Antibody substitutions against an archaeal DUF5659 protein

The target is an archaeal DUF5659 domain-containing protein, possibly just one domain of it: MRKIFMKNKKKQVAISDFYLAAFLRAKGFRLLKVEWDKNNPHRAFFVFEDKEGRESLIENFLFGKAKIEPKSFISAIKELKQLLHSNL

The starting antibody Fv, numbered sequentially along each chain, is: VH: EVQLVESGGGLVQPGGSLRLSCAASGFFVRFYEMHWVRQAPGKGLEWVASIDPQDGRISYADSVKGRFTISADTSKNTAYLQMNSLRAEDTAVYYCARLHEPTEIVTYGGNFDDTSYWGQGTLVTVSS VL: DIQMTQSPSSLSASVGDRVTITCRASQSISDDLAWYQQKPGKAPKLLIYSASTLESGVPSRFSGSRSGTDFTLTISSLQPEDFATYYCQQNYVDVDTFGQGTKVEIK

All structures and binding effects here come from computation, not measurement.

1. Q: Heavy-chain Ile105, in CDR-H3, packs against target Gln12 and Ala14, while Phe112 rests on target Ala14, Glu35, Phe45 and Val47. What happens with threonine in place of Ile105 and tyrosine in place of Phe112? A: Predicted affinity rises, and this becomes the working design. Thr105 hydrogen-bonds to Gln12, and Tyr112 keeps the ring's contacts. Elsewhere, light-chain Glu55 gains a salt bridge to target Lys38. A hydroxyl plausibly suits the glutamine's amide, but neither substitution can be credited alone.

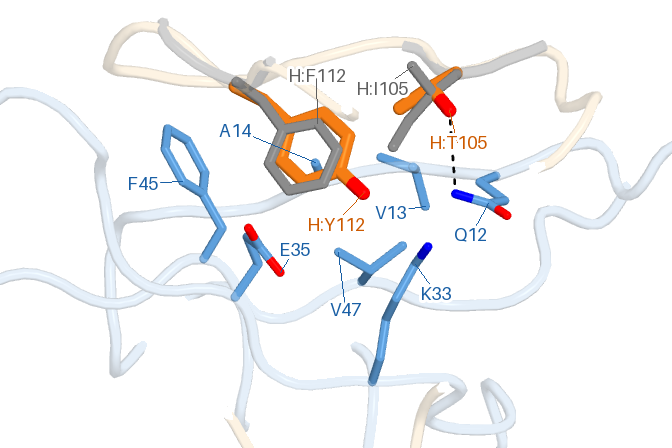
Heavy-chain Thr105 and Tyr112 near target Gln12, Ala14, Glu35, Phe45 and Val47, with old side chains gray, new ones orange and target residues blue. Dashes in these pictures mark polar contacts in a single prediction; some don't hold up in repeat predictions, and the text doesn't count them.

2. Q: Heavy-chain Tyr108 lies against target Val13, Ile15, Arg54 and Ile58 and hydrogen-bonds to Ala14, Ser16 and Arg54. What about threonine in place of Tyr108, with phenylalanine back in place of Tyr112? A: The pair is predicted to be tolerated, without gain, so the working design stays. Thr108 only grazes Ser16, while Phe112 keeps the same packing. The antibody shifts, and new salt bridges from heavy-chain Glu33 and Asp55 to target Lys9 and Lys10 may offset the lost contacts.

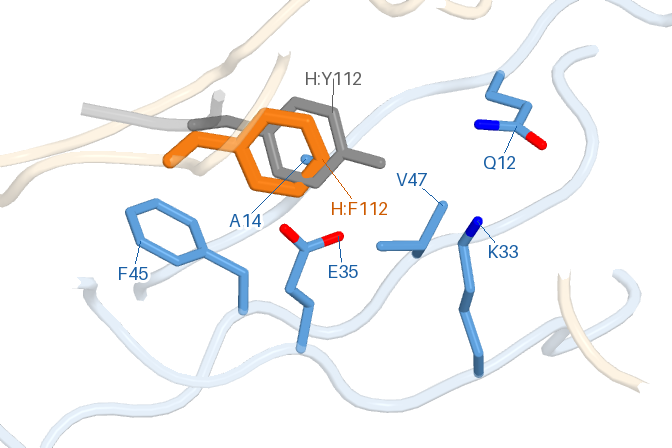
Phenylalanine in place of heavy-chain Tyr112, beside target Ala14, Glu35, Phe45 and Val47.

3. Q: Heavy-chain Arg30, in CDR-H1, brushes target Leu83, and Asp114, in CDR-H3, forms a salt bridge with target Lys33. How does the design fare with histidine in place of Arg30 and tyrosine in place of Asp114? A: It is less likely to bind, by the model, and is set aside. No reliable pose emerges. Losing the charge pair may contribute, but so may the change at position 30.

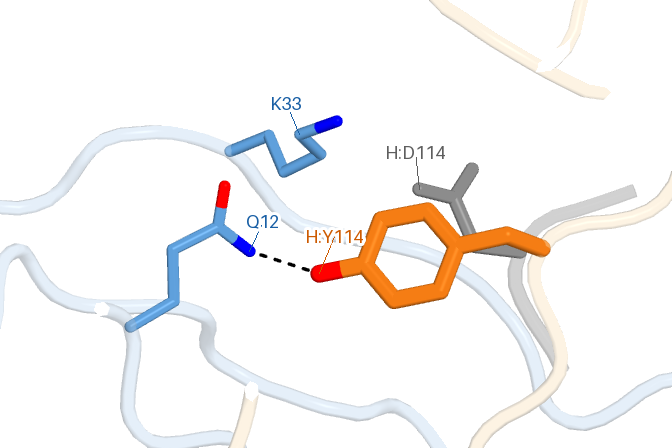
Tyrosine in place of heavy-chain Asp114, with target Gln12 and Lys33.

4. Q: Heavy-chain Thr107 sits against target Ala14 and Phe45. What does leucine in place of Thr107 do? A: It is disfavored by the calculation and dropped. Leucine touches the same residues, so the contacts do not explain the loss. Threonine's smaller, beta-branched side chain may better suit this strand-like stretch of CDR-H3.

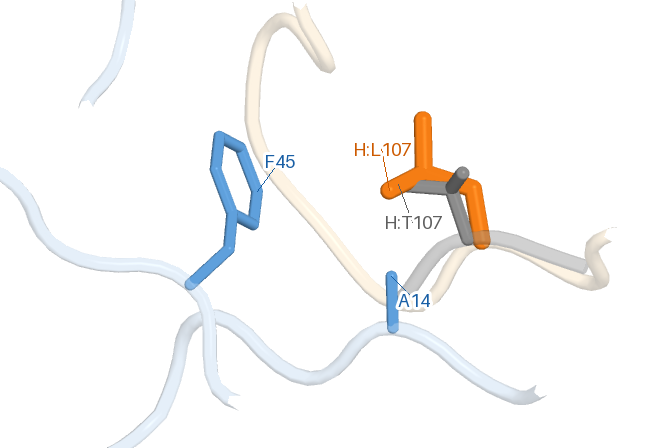
Leucine in place of heavy-chain Thr107, beside target Ala14 and Phe45.

5. Q: Heavy-chain Thr105 packs against target Gln12 and hydrogen-bonds to it. What follows from proline in place of Thr105? A: Predicted affinity falls sharply, and threonine stays. The model cannot place the antibody with confidence. Proline lacks both the hydroxyl and a backbone NH, and its ring probably distorts a segment that pairs with the target's strand.

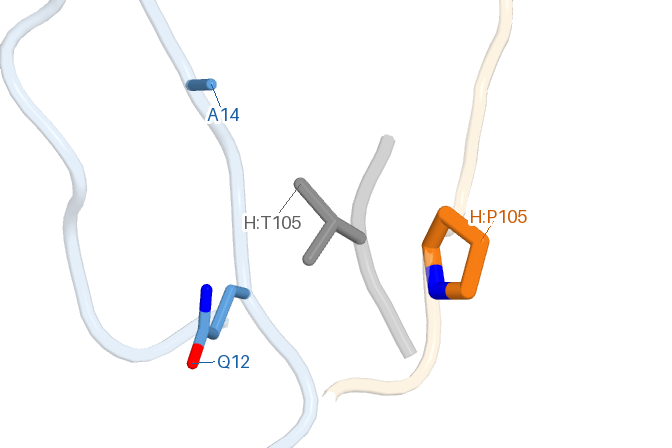
Proline in place of heavy-chain Thr105, laid onto the earlier pose near target Gln12 and Ala14.

6. Q: Heavy-chain Gly109 and Gly110 lightly touch target Ser16 and Phe45, with Gly110 also near target Arg43. What is the effect of arginine in place of each? A: The pair is predicted to be severely damaging and is discarded. The binding arrangement becomes uncertain. The loop may need glycine's small size and flexibility here, and added positive charge could be repelled by Arg43.

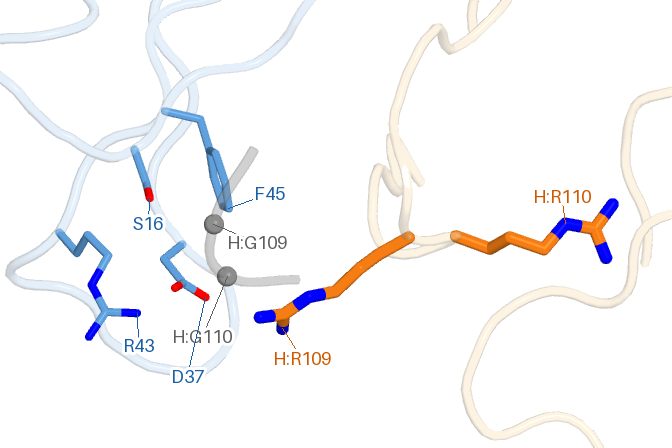
Arginines in place of heavy-chain Gly109 and Gly110, laid onto the earlier pose near target Ser16, Asp37, Arg43 and Phe45.

7. Q: Light-chain Asp96, in CDR-L3, makes a salt bridge with target Lys7. What happens with glycine in place of Asp96? A: Predicted affinity is about unchanged, and the working design keeps aspartate. Glycine makes no lasting contact with the target. The bridge seems dispensable, perhaps because heavy-chain Glu33 also pairs with Lys7.

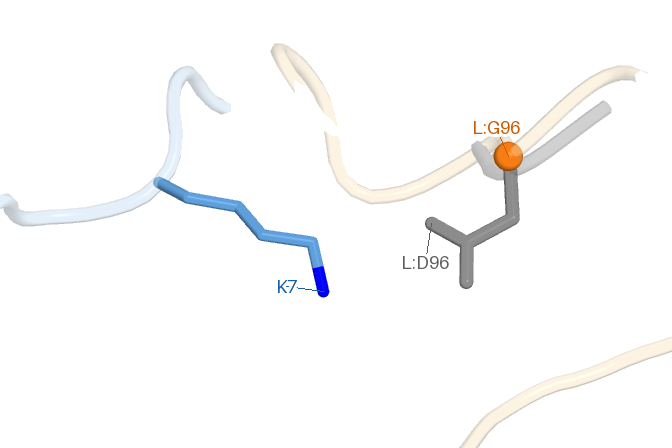
Glycine in place of light-chain Asp96, near target Lys7.

8. Q: Heavy-chain Val106 forms backbone hydrogen bonds with target Gln12 and Ala14 and leans on target Arg54. How does glutamate in place of Val106 fare? A: The calculation favors it, and it joins the working design. Glu106 keeps the same contacts, so they alone do not account for the gain. Its negative charge may suit the nearby Arg54 and Lys11 of the target.

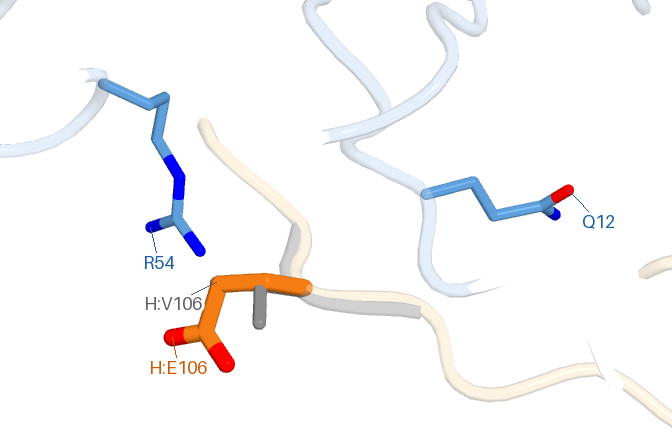
Glutamate in place of heavy-chain Val106, with target Gln12 and Arg54.

9. Q: Light-chain Val93, in CDR-L3, packs against target Ile4 and Phe5. What about threonine in place of Val93? A: The model finds the design about as likely to bind, and valine stays. Threonine holds on to Ile4 but loses Phe5. Its similar branched shape probably preserves enough of the fit.

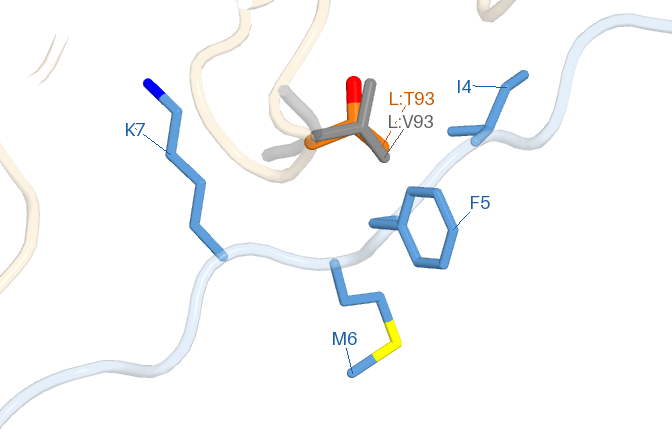
Threonine in place of light-chain Val93, beside target Ile4, Phe5, Met6 and Lys7.

10. Q: Heavy-chain Gly110 skims target Ser16, Arg43 and Phe45, and light-chain Ser56, in CDR-L2, skims target Lys38. What comes of serine in place of Gly110 and glycine in place of Ser56? A: Together they are expected to hurt badly, and neither is kept. No dependable pose is found. As in trial 6, Gly110 is lost, suggesting a need for glycine there, although neither trial changes it alone.

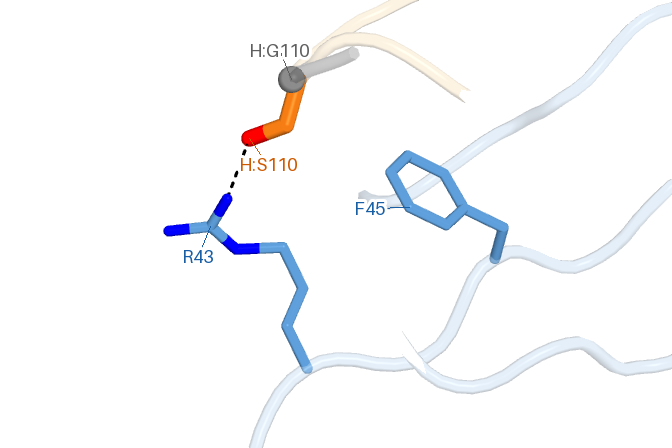
Serine in place of heavy-chain Gly110, near target Arg43 and Phe45.

11. Q: Heavy-chain Arg30 makes only glancing contact with target Leu83. What does phenylalanine in place of Arg30 do? A: The design is far less likely to bind, by the model, so arginine remains. The complex has no well-defined pose, and so slight a contact cannot explain that. Given histidine in trial 3, a ring here may disturb CDR-H1, or the arginine may support the loop.

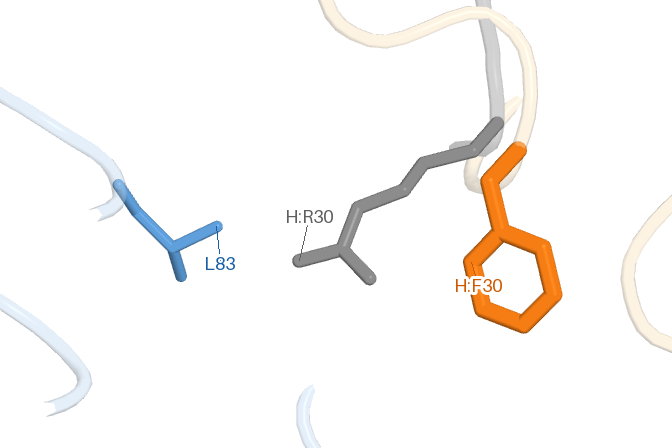
Phenylalanine in place of heavy-chain Arg30, near target Leu83.

12. Q: Heavy-chain Phe31, in CDR-H1, covers target Leu32, Lys33, Val34 and Leu83, while Pro102, in CDR-H3, packs against target Lys9. What happens with methionine in place of Phe31 and glycine in place of Pro102? A: The pair is predicted to be advantageous and enters the working design. Met31 keeps the packing except on Leu32, and Gly102 draws back from Lys9, which heavy-chain Thr103 now touches. Heavy-chain Glu101 takes over the Lys33 salt bridge from Asp114, and Glu104 pairs with target Lys11 while losing a backbone bond to target Lys10. A more flexible loop may allow this rearrangement, though the two substitutions cannot be separated.

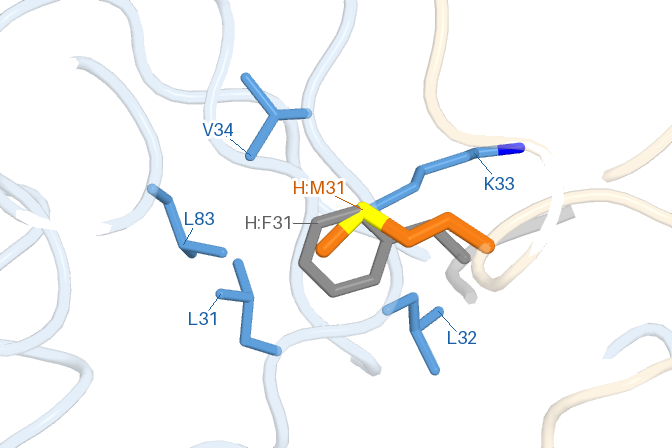
Methionine in place of heavy-chain Phe31, with target Leu32, Lys33, Val34 and Leu83.

13. Q: Heavy-chain Gly26, in CDR-H1, just reaches target Leu88. What is the effect of valine in place of Gly26? A: It is strongly disfavored by the calculation and left out. Val26 forms a backbone hydrogen bond with target Trp36, but heavy-chain Tyr112 loses a hydrogen bond to target Lys33, and Asp113 stops packing against target Lys38. The loop may need a backbone bend that comes easily only to glycine.

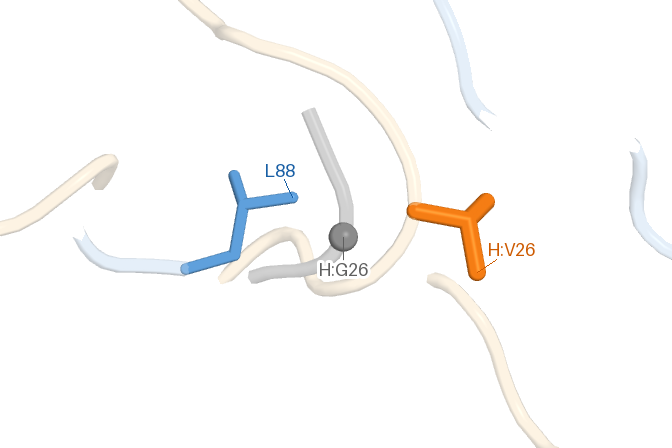
Valine in place of heavy-chain Gly26, with target Leu88.

14. Q: What about asparagine in place of the same heavy-chain Gly26, beside target Leu88? A: Predicted affinity falls steeply, and glycine stays. Asn26 only grazes target Trp36, and heavy-chain Thr103 loses its packing on target Lys9. Since polar and nonpolar replacements both fare poorly, the problem is probably space or backbone shape.

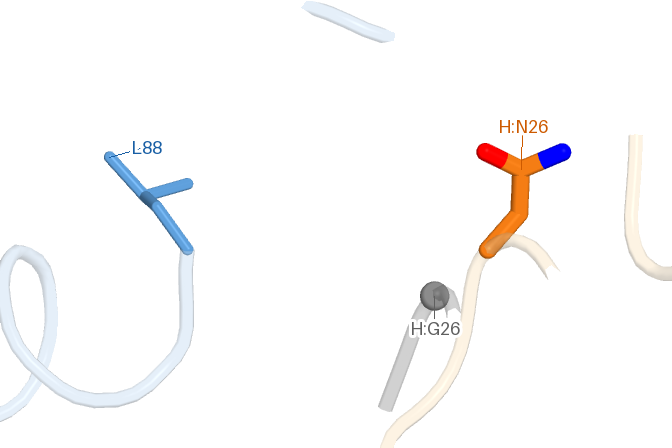
Asparagine in place of heavy-chain Gly26, with target Leu88.

15. Q: Heavy-chain Glu101 pairs with target Lys33 and bonds through its backbone to target Lys9. Light-chain Tyr92 packs against target Met6 and shares a backbone bond with target Lys7. What follows from glutamine in place of Glu101 and aspartate in place of Tyr92? A: The model rates binding as much less likely, and both are rejected. It settles on no trustworthy pose. Removing the charge beside Lys33, the ring on Met6, or both could be responsible.

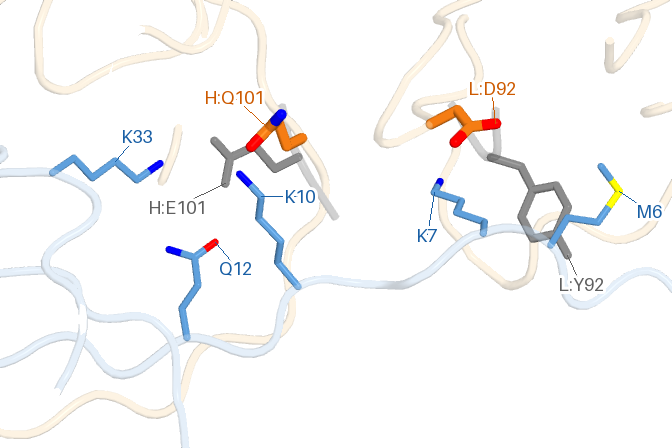
Heavy-chain Gln101 and light-chain Asp92, with target Met6, Lys7, Lys10, Gln12 and Lys33.

16. Q: Heavy-chain Tyr32 packs against target Lys33 and hydrogen-bonds to target Val34 and Glu35. Heavy-chain Glu106, besides its earlier contacts, now forms a salt bridge with target Lys11. How do tryptophan in place of Tyr32 and methionine in place of Glu106 fare? A: They are predicted to be tolerated, with no clear gain, and the working design stands. Trp32 loses the Val34 bond but adds packing on Glu35. Met106 keeps the backbone bonds and Arg54 contact without the salt bridge. Heavy-chain Met31 loses some packing while Phe28 gains contact with Glu35, so gains and losses may cancel.

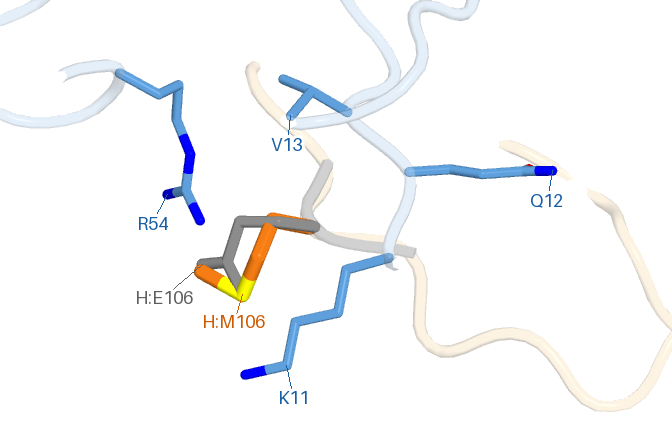
Methionine in place of heavy-chain Glu106, with target Lys11, Gln12, Val13 and Arg54.

The best design comes from trial 12 and carries heavy-chain Met31, Gly102, Thr105, Glu106 and Tyr112. It has a confidently modelled interface and is predicted to be far more likely to bind than the start. Its sequence is: VH: EVQLVESGGGLVQPGGSLRLSCAASGFFVRMYEMHWVRQAPGKGLEWVASIDPQDGRISYADSVKGRFTISADTSKNTAYLQMNSLRAEDTAVYYCARLHEGTETETYGGNYDDTSYWGQGTLVTVSS VL: DIQMTQSPSSLSASVGDRVTITCRASQSISDDLAWYQQKPGKAPKLLIYSASTLESGVPSRFSGSRSGTDFTLTISSLQPEDFATYYCQQNYVDVDTFGQGTKVEIK

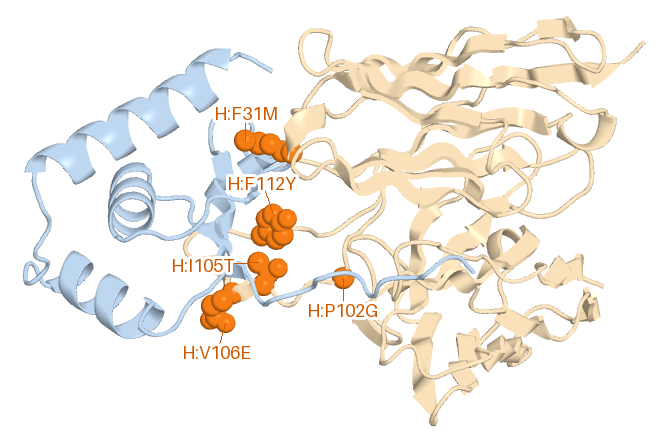
The final complex, with the target pale blue, the antibody pale orange and side chains that differ from the start as orange spheres.

Against this target, the predictions favor a CDR-H3 whose heavy-chain residues 104 to 108 run along target Gln12 to Ser16, backbone to backbone. They favor threonine at 105 and 107, glutamate at 106, and an aromatic ring at 112 over target Ala14, Phe45 and Val47. Acidic side chains suit the target's lysines, as heavy-chain Glu101 and Glu104 do at Lys33 and Lys11. Heavy-chain Met31 and Tyr32 cover target Lys33 to Glu35, and light-chain residues 92 to 94 hold target Ile4 to Lys7 through nonpolar packing and backbone bonds. Light-chain Val93 and Asp96 allow some change, as do heavy-chain Tyr32, Glu106 and Tyr108 within the pairs tried.

The predictions argue against heavy-chain proline at 105, leucine at 107, a ring at 30 and replacing Gly26. From paired substitutions only, they also caution against replacing heavy-chain Gly109, Gly110 or Glu101, or light-chain Tyr92.